User: The target is a bacterial blue (type 1) copper domain-containing protein: MTVRAGTTVTWTNHDEEPHTVAASDGSFHSPGMGTGATFSHLFPATGTFDYVCSIHPMMHGTVVVTS

The starting antibody Fv, numbered sequentially along each chain, is: VH: QVQLVQSGAEVKKPGSSVKVSCKASGGTFRINYFSWVRQAPGQGLEWMGWILPGFGLTNYAQKFQGRVIITADESSNTAYMELNSLKSEDTAVYYCAKSGYEETDHLGFRGSVGLVIWGQGTMVTVSS VL: DIVLTQTPLSLPVSLGDQASISCRSSQSVKKYGGNTYFHWYLQKPGQSPKLLIYKVSNRASGVPDRFSGSGSGTDFTLKISRVEAEDLGVYFCSQLGYSPPLTFGAGTKLELK

In silico complex, binder last:
């Protein structure tokens, strides 16, 4: 996903399986997210931020932060 | 366009090790899963394991656990597969393959949609 | 581990025939986000495998309309409406659920009669 700097991203789990969102650089790590759980992170600076589900490591995503 | 170019064929003795390289070009390396799949002569496909280079995350098929080491070097965009304690049954063509990511879900995760780019294969022959 | 059983293992055809290949999984292939991660590959003689169908029914880039995939739960099917010479080779089903291992069927050799 792509957002502008200063955006707060909110993740909501709609699956029955629990998930996490955990940055590869350690900048954010959600707790375990059951169905309906949310997690938010503010992205103040530009860059590319990779994240995985720490429970399901084949699941991976990226936040691209632009100016 | 992503291309995967593998190292050349190898002839090995039982008990030795082999390390096959897979150089990725024309795409993003660190955020893509790279699998190793082998095929013995006249046989089917056998998944050995994979790596996500940017995270250093690996997973190995149970059959190869303890014998296979999959690594990646982001500076050279190269994945490696090392197989130790070689046996004649390890004679096979070894492929590297990149997972595809065509959809995102509600969490922004891109599920693997299969192995969309394959290397040319590396023949490894284990004989005394 | 999910075991995939392909039938038939050998499928002799004439050019222009319809062909059908079945793959049965030992347990239901788990869904994530409404998707079933079940795929088909074709390996032509002397070549690396190539992705043919992903997520049950989606054709990979450059795959002709004569290829179609279907199925749910434990039973999956690949169909070729009219076999051409370029379609000959070995077809593999595969699955990748939430977790490794990725598994393959044993293969179905599509060959001329």
């Amino acid at each position: 996903m792509t957002v502008r700097a200063g955006t707060t991203v909110t993740w909501t789990n709609h699956d029955e399986e629990p998930h996490t969102v955990a940055a590869s650089d350690g900048s954010f790590h959600s707790p375990g997210m059951g169905t309906g759980a949310t997690f938010s992170h503010l992205f103040p600076a530009t860059g590319t931020f990779d994240y995985v589900c720490s429970i399901h490591p084949m699941m991976h995503g990226t936040v691209v932060v632009t100016s | 366009q992503v291309q995967l170019v593998q190292s050349g064929a190898e002839v090995k003795k039982p008990g030795s090790s082999v390390k096959v390289s897979c150089k990725a070009s024309g795409g993003t390396f660190r955020i893509n899963y790279f699998s190793w799949v082998r095929q013995a002569p006249g046989q089917g496909l056998e998944w050995m394991g994979w790596i996500l280079p940017g995270f250093g995350l690996t997973n190995y098929a149970q059959k190869f656990q303890g014998r296979v080491i999959i690594t990646a070097d982001e500076s050279s965009n190269t994945a490696y597969m090392e197989l130790n304690s070689l046996k004649s049954e390890d004679t096979a063509v070894y492929y590297c393959a990149k997972s595809g990511y065509e959809e995102t879900d509600h969490l922004g995760f891109r599920g693997s949609v299969g192995l969309v780019i394959w290397g040319q294969g590396t023949m490894v022959t284990v004989s005394s | 581990d999910i075991v995939l059983t392909q039938t038939p293992l050998s499928l002799p055809v004439s050019l222009g025939d319809q062909a059908s290949i079945s793959c049965r999984s030992s347990q239901s292939v788990k869904k994530y986000g409404g998707n079933t991660y079940f795929h088909w590959y074709l390996q032509k003689p002397g070549q690396s495998p190539k992705l043919l169908i992903y997520k049950v029914s989606n054709r990979a880039s450059g795959v002709p309309d004569r290829f179609s995939g279907s199925g749910s739960g434990t039973d999956f099917t690949l169909k070729i409406s009219r076999v051409e010479a370029e379609d000959l080779g070995v077809y593999f089903c595969s699955q990748l659920g939430y977790s490794p291992p990725l598994t393959f069927g044993a293969g179905t050799k599509l060959e001329l009669k």

Expert: Every structure here is modeled, and every binding outcome is a prediction drawn from those models rather than a measurement.

User: What do heavy-chain L52P and Y101I do?

Expert: Predicted affinity holds steady, so the starting design remains the incumbent. Both positions lose their contact with target H60, but heavy-chain P53 moves against it, perhaps compensating.

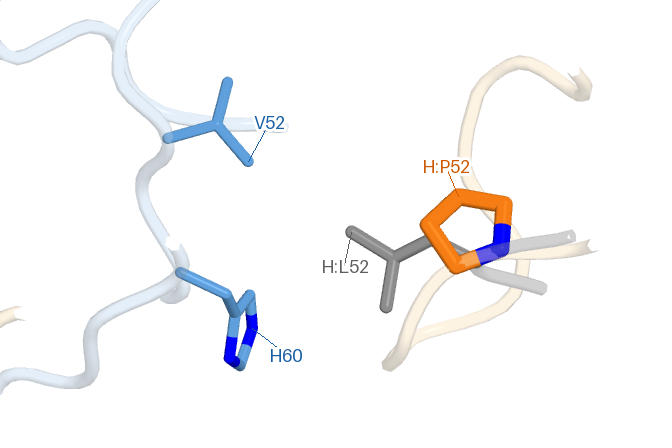
Heavy-chain L52P near target V52 and H60, with old side chains gray, new ones orange and target residues blue. The close-ups each come from a single predicted structure, whose polar contacts are dashed; the text goes by what most predictions agree on, which may be fewer bonds.

User: What about heavy-chain G111A and V113T?

Expert: This variant is predicted to boost binding and becomes the incumbent. Neither position touches the target steadily, before or after, but neighboring heavy-chain R110 gains a hydrogen bond to target H60. The effect may come indirectly, through the shape of CDR-H3.

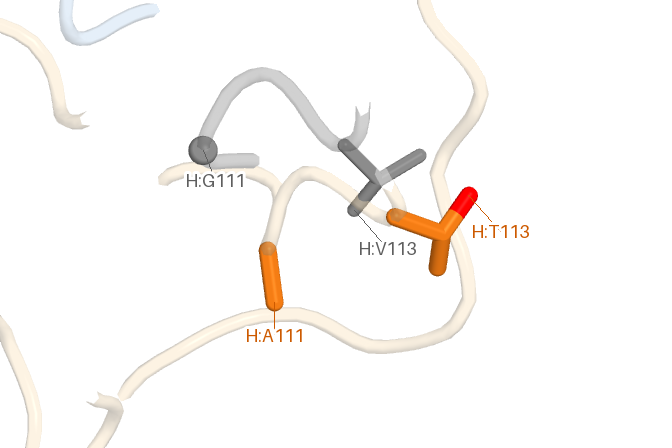
Heavy-chain G111A and V113T, with no target residue near enough to draw.

User: Heavy-chain Y33L with R110T?

Expert: Predicted affinity falls. The tyrosine hydrogen-bonds to target P57's backbone and rests against M58 and H60; leucine, shorter and without a hydroxyl, loses all this. Threonine keeps the backbone pairing with target H60, so the tyrosine seems the likelier loss.

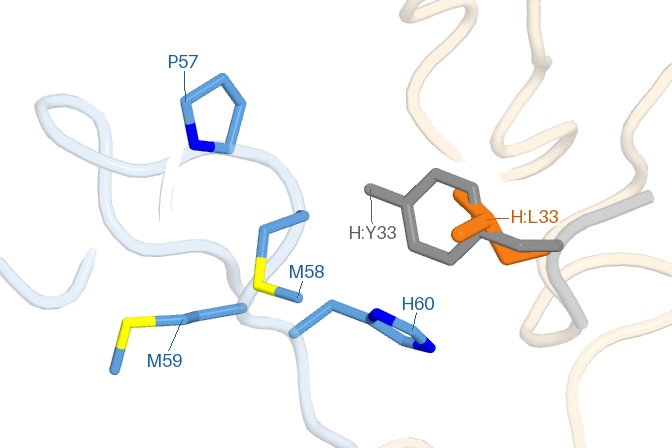
Heavy-chain Y33L beside target P57, M58, M59 and H60.

User: And heavy-chain G108L?

Expert: It is predicted to diminish binding. Leucine keeps glycine's backbone hydrogen bond to target Y51 and reaches W11, but heavy-chain L107 loses its hold on target W11 and T12. The added bulk apparently displaces its neighbor.

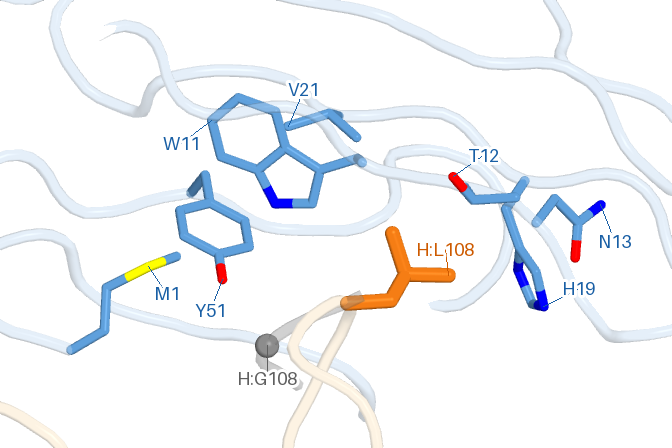
Heavy-chain G108L among target W11, T12, H19 and Y51.

User: Heavy-chain G108F with light-chain Y98V?

Expert: Predicted affinity drops. Phenylalanine gives up the backbone bond to target Y51 and lies against V52, C53, M59 and H60, a surface heavy-chain F109 occupies in the incumbent, which suggests competition. Light-chain position 98 only grazes the target either way.

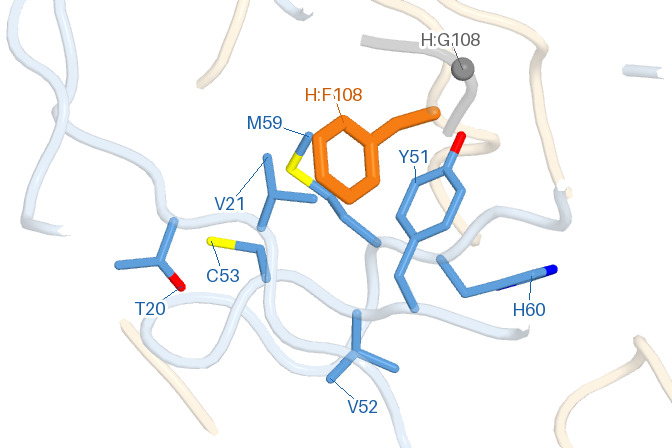
Heavy-chain G108F beside target V21, Y51, V52, C53, M59 and H60.

User: How does heavy-chain F109N fare?

Expert: Predicted affinity falls sharply. Phenylalanine nestles against target Y51, V52, C53, M59 and H60, whereas the asparagine variant cannot be placed reliably. A small polar amide probably cannot fill this largely hydrophobic site.

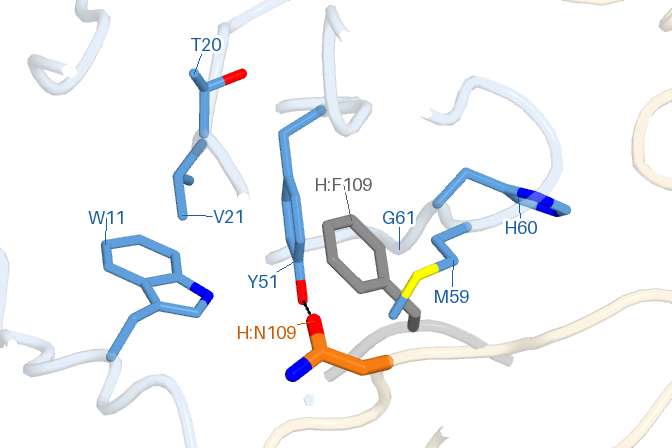
Heavy-chain F109N near target Y51, M59 and H60.

User: And heavy-chain R30I?

Expert: Predicted binding is about unchanged, and the incumbent stays. The salt bridge to target D50 disappears, while heavy-chain F55 and F109 pick up target H60 and V21, respectively. The charge pair seems dispensable.

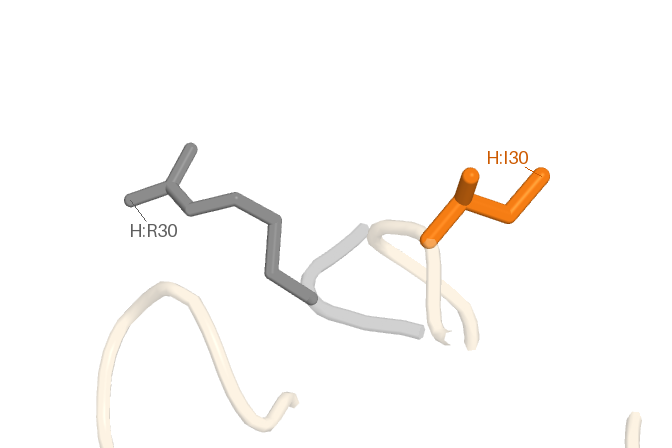
Heavy-chain R30I, with the old binder overlaid on the new pose and no target residue near enough to draw.

User: Heavy-chain L107I with R110K?

Expert: The pair is predicted to diminish binding. Isoleucine, branched nearer the backbone, loses leucine's backbone bonds to target W11 and Y51 and shifts toward M33. Lysine keeps the backbone pairing with target H60 but lacks arginine's additional bond. Either could be responsible.

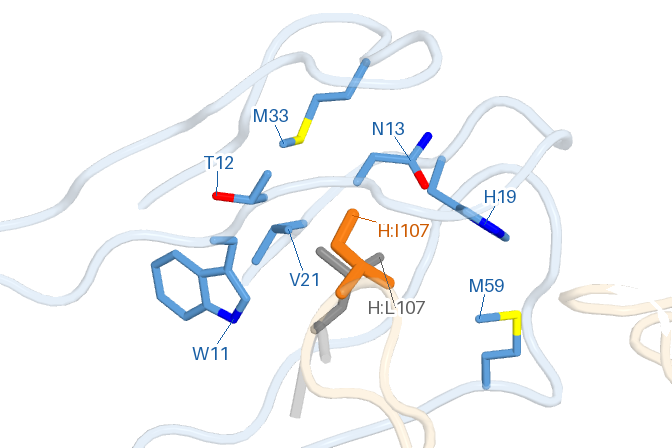
Heavy-chain L107I among target W11, N13, H19 and M33.

User: Heavy-chain F109Y with light-chain Y98A?

Expert: Predicted affinity stays level. Tyrosine preserves the ring's contacts and hydrogen-bonds to the target backbone at T20, V52 and C53, though heavy-chain G108 loses its bond to target Y51. Light-chain position 98 remains peripheral. The site appears to accept either ring.

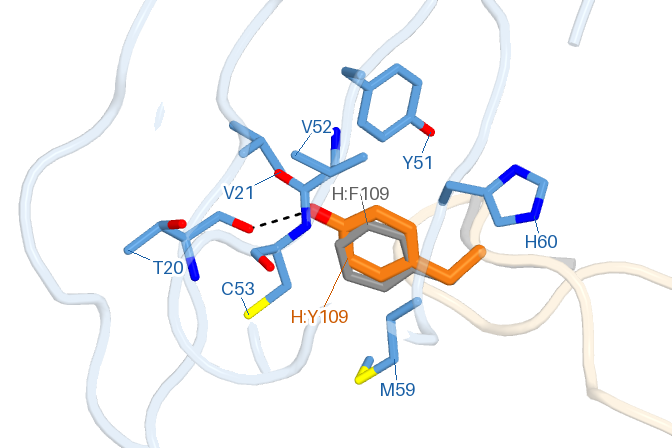
Heavy-chain F109Y among target T20, Y51, V52, C53 and M59.

User: What about heavy-chain H106S and S112M?

Expert: Predicted affinity rises, making this the incumbent. Serine keeps histidine's bond to target H14's backbone and adds bonds to N13 and the T12 backbone, plausibly because it fits closer. Methionine lies against target M58 and pairs with its backbone, where the old serine had no lasting contact. Both edits may contribute.

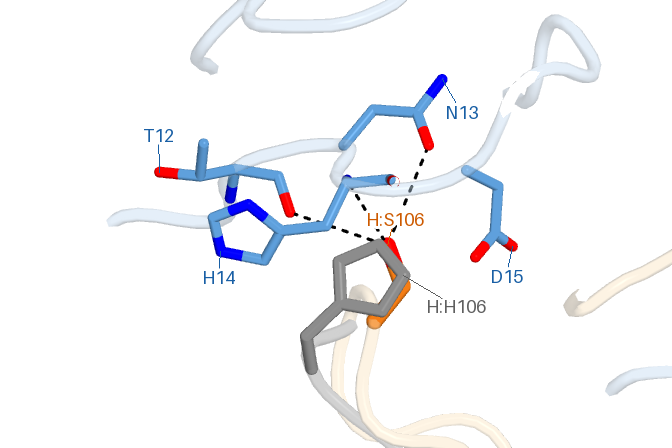
Heavy-chain H106S beside target T12, N13, H14 and D15.

User: Heavy-chain L52N with A111N?

Expert: These are predicted to diminish binding. The leucine touches target H60, and the alanine now touches M59; neither asparagine holds its contact. Heavy-chain S106 also loses its bonds to target T12 and N13. Polar amides may suit these nonpolar contacts poorly.

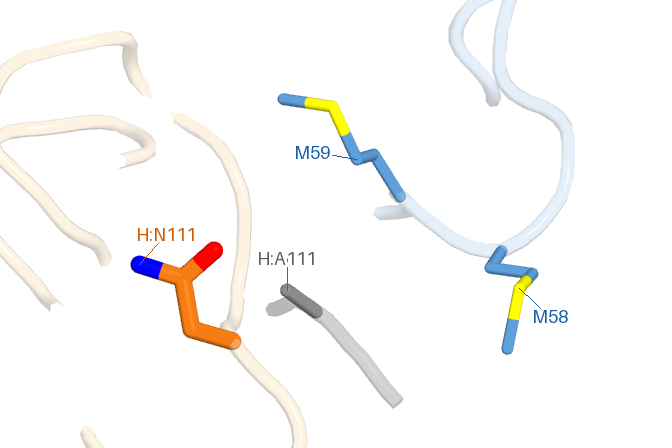
Heavy-chain A111N near target M58 and M59.

User: Light-chain Y32R with G33P?

Expert: Predicted affinity declines. Arginine forms a salt bridge with target D15 and proline meets E16, but both backbone bonds to E17 vanish, as does tyrosine's contact with M59. Proline has no backbone NH to donate, and the new charge pair apparently cannot compensate.

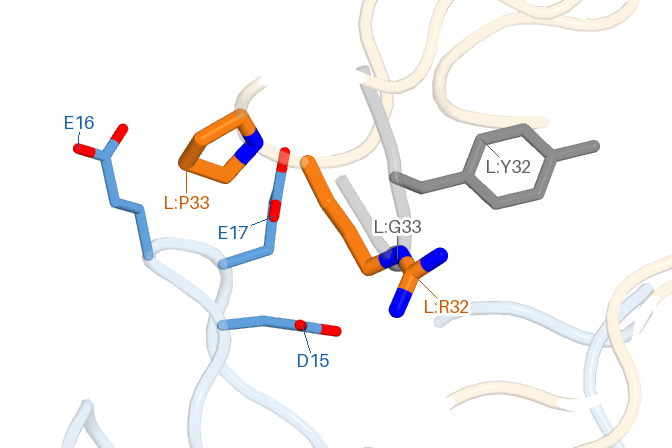
Light-chain Y32R and G33P near target D15, E16 and E17, with the old binder overlaid on the new pose.

User: Heavy-chain L107M with M112W?

Expert: Predicted binding barely moves. Methionine trades leucine's contacts with target W11, T12, N13 and Y51 for H14 and D15, keeping H19. Tryptophan still touches target M58 but loses the backbone pairing. The contacts do not explain why these losses are tolerated.

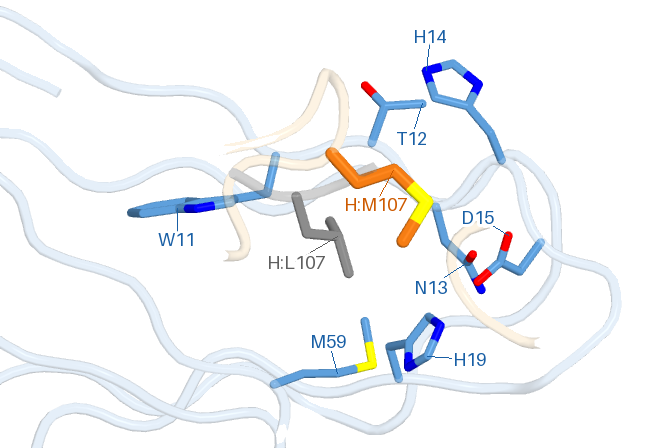
Heavy-chain L107M near target W11, H14, D15 and H19.

User: And light-chain Y98W?

Expert: It leaves predicted affinity essentially unchanged, and the incumbent stands. Tryptophan leans on target E17 and H56 just as tyrosine does, so the larger ring seems to add little.

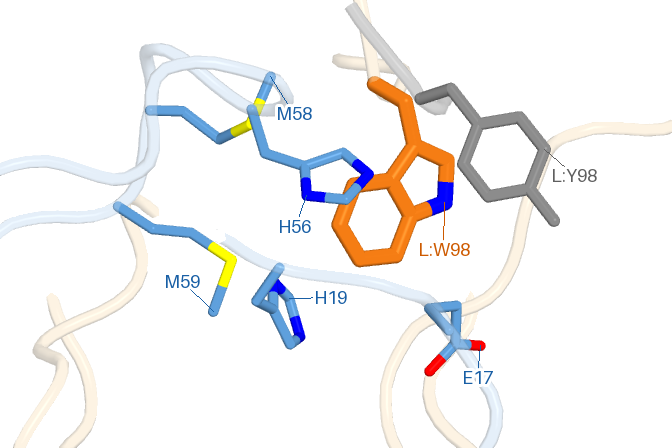
Light-chain Y98W beside target E17 and H56.

User: Heavy-chain I31A with F109I?

Expert: Together they are predicted to diminish binding greatly. Alanine keeps the backbone bond to target H60, but the isoleucine at 109 reaches only M59 and H60, abandoning H19, Y51, V52 and C53. Alongside the asparagine and tyrosine variants, this suggests the site needs an aromatic ring.

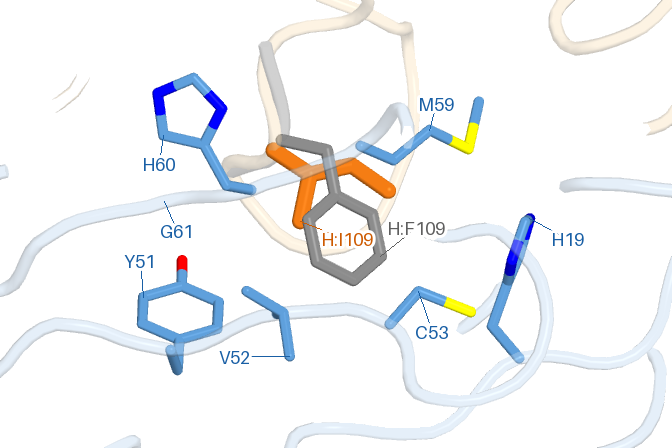
Heavy-chain F109I near target Y51, V52, C53, M59 and H60.

User: Heavy-chain I31G with light-chain L96H?

Expert: Predicted affinity goes down. Glycine retains the backbone bond to target H60, and histidine still touches M58, though light-chain Y32 loses its hold on target E17 and M59. A floppier loop or added polarity beside the methionine could be responsible; the direct contacts leave it open.

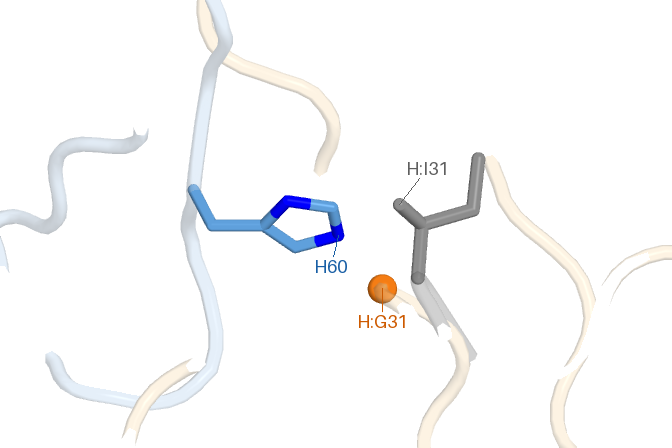
Heavy-chain I31G beside target H60.

User: What does heavy-chain L57N do?

Expert: It is predicted to boost binding and becomes the incumbent. Leucine rests on target V52, while asparagine only brushes S24 and V52. Elsewhere, heavy-chain R110 gains a hydrogen bond to target T62. That bond also appears with light-chain Y98W without benefit, so the contacts do not fully explain the gain.

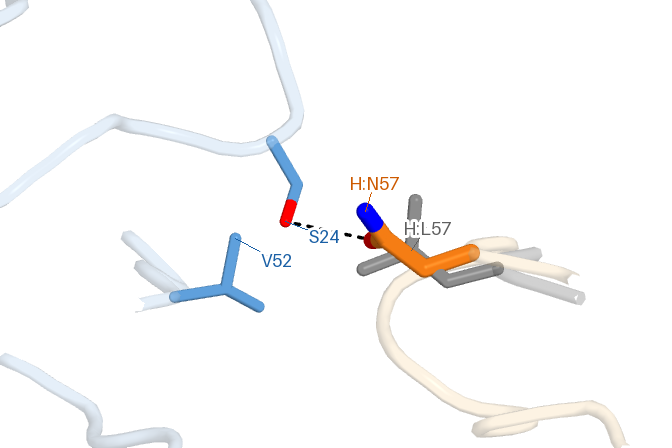
Heavy-chain L57N near target S24 and V52.

User: Heavy-chain L107Y with light-chain G33V?

Expert: Predicted affinity falls. Tyrosine holds target W11, T12 and N13 but loses leucine's H19 contact and backbone bond to Y51, perhaps through its bulk. Valine reaches target D15 and M59, where glycine only skims E17. Neither edit can be singled out.

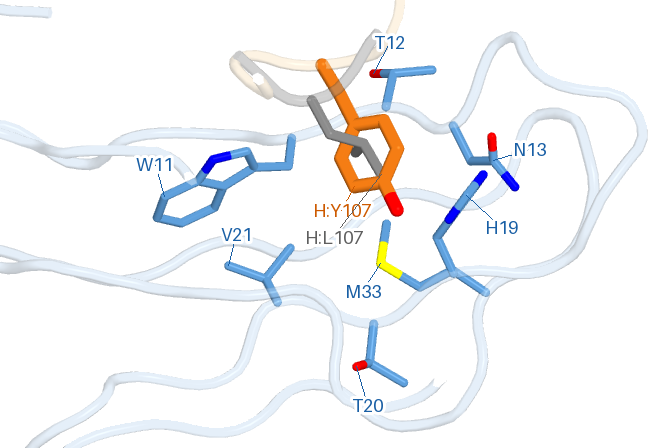
Heavy-chain L107Y among target W11, T12, N13 and H19.

User: Which design is best overall?

Expert: The incumbent carrying heavy-chain L57N, H106S, G111A, S112M and V113T. Its predicted affinity is far above the start's, with moderate confidence in the modeled interface.

Its sequence is: VH: QVQLVQSGAEVKKPGSSVKVSCKASGGTFRINYFSWVRQAPGQGLEWMGWILPGFGNTNYAQKFQGRVIITADESSNTAYMELNSLKSEDTAVYYCAKSGYEETDSLGFRAMTGLVIWGQGTMVTVSS VL: DIVLTQTPLSLPVSLGDQASISCRSSQSVKKYGGNTYFHWYLQKPGQSPKLLIYKVSNRASGVPDRFSGSGSGTDFTLKISRVEAEDLGVYFCSQLGYSPPLTFGAGTKLELK

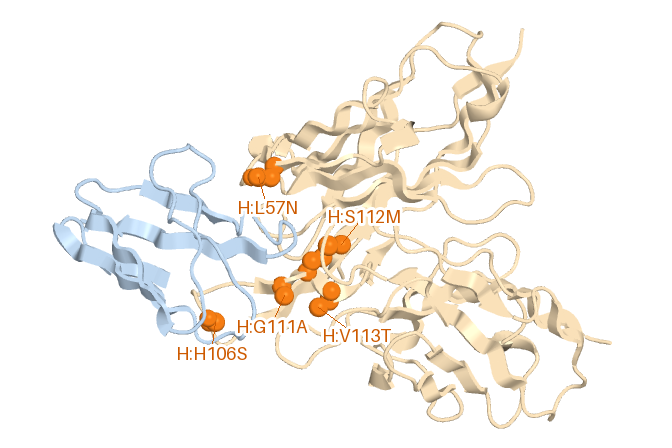
The final complex, with the target pale blue, the binder pale orange and changed side chains as orange spheres.

User: What does this target want from a binder?

Expert: Above all, the predictions favor an aromatic ring at heavy-chain 109, against target Y51, V52, C53, M59 and H60. Around it, they favor heavy-chain G108 and L107 bonding through their backbones to target Y51, and heavy-chain R110 pairing with target H60. Heavy-chain Y33 and light-chain Y32 appear worth keeping as rings that also hydrogen-bond.

The favored additions are a small hydroxyl at heavy-chain 106 together with methionine at 112, alanine at 111 together with threonine at 113, and asparagine at 57. Heavy-chain 30 and light-chain 98 look tolerant.

The predictions argue against bulk at heavy-chain 108, nonaromatic side chains at 109, paired asparagines at 52 and 111, and trading the light-chain loop's backbone hydrogen bonds for a salt bridge.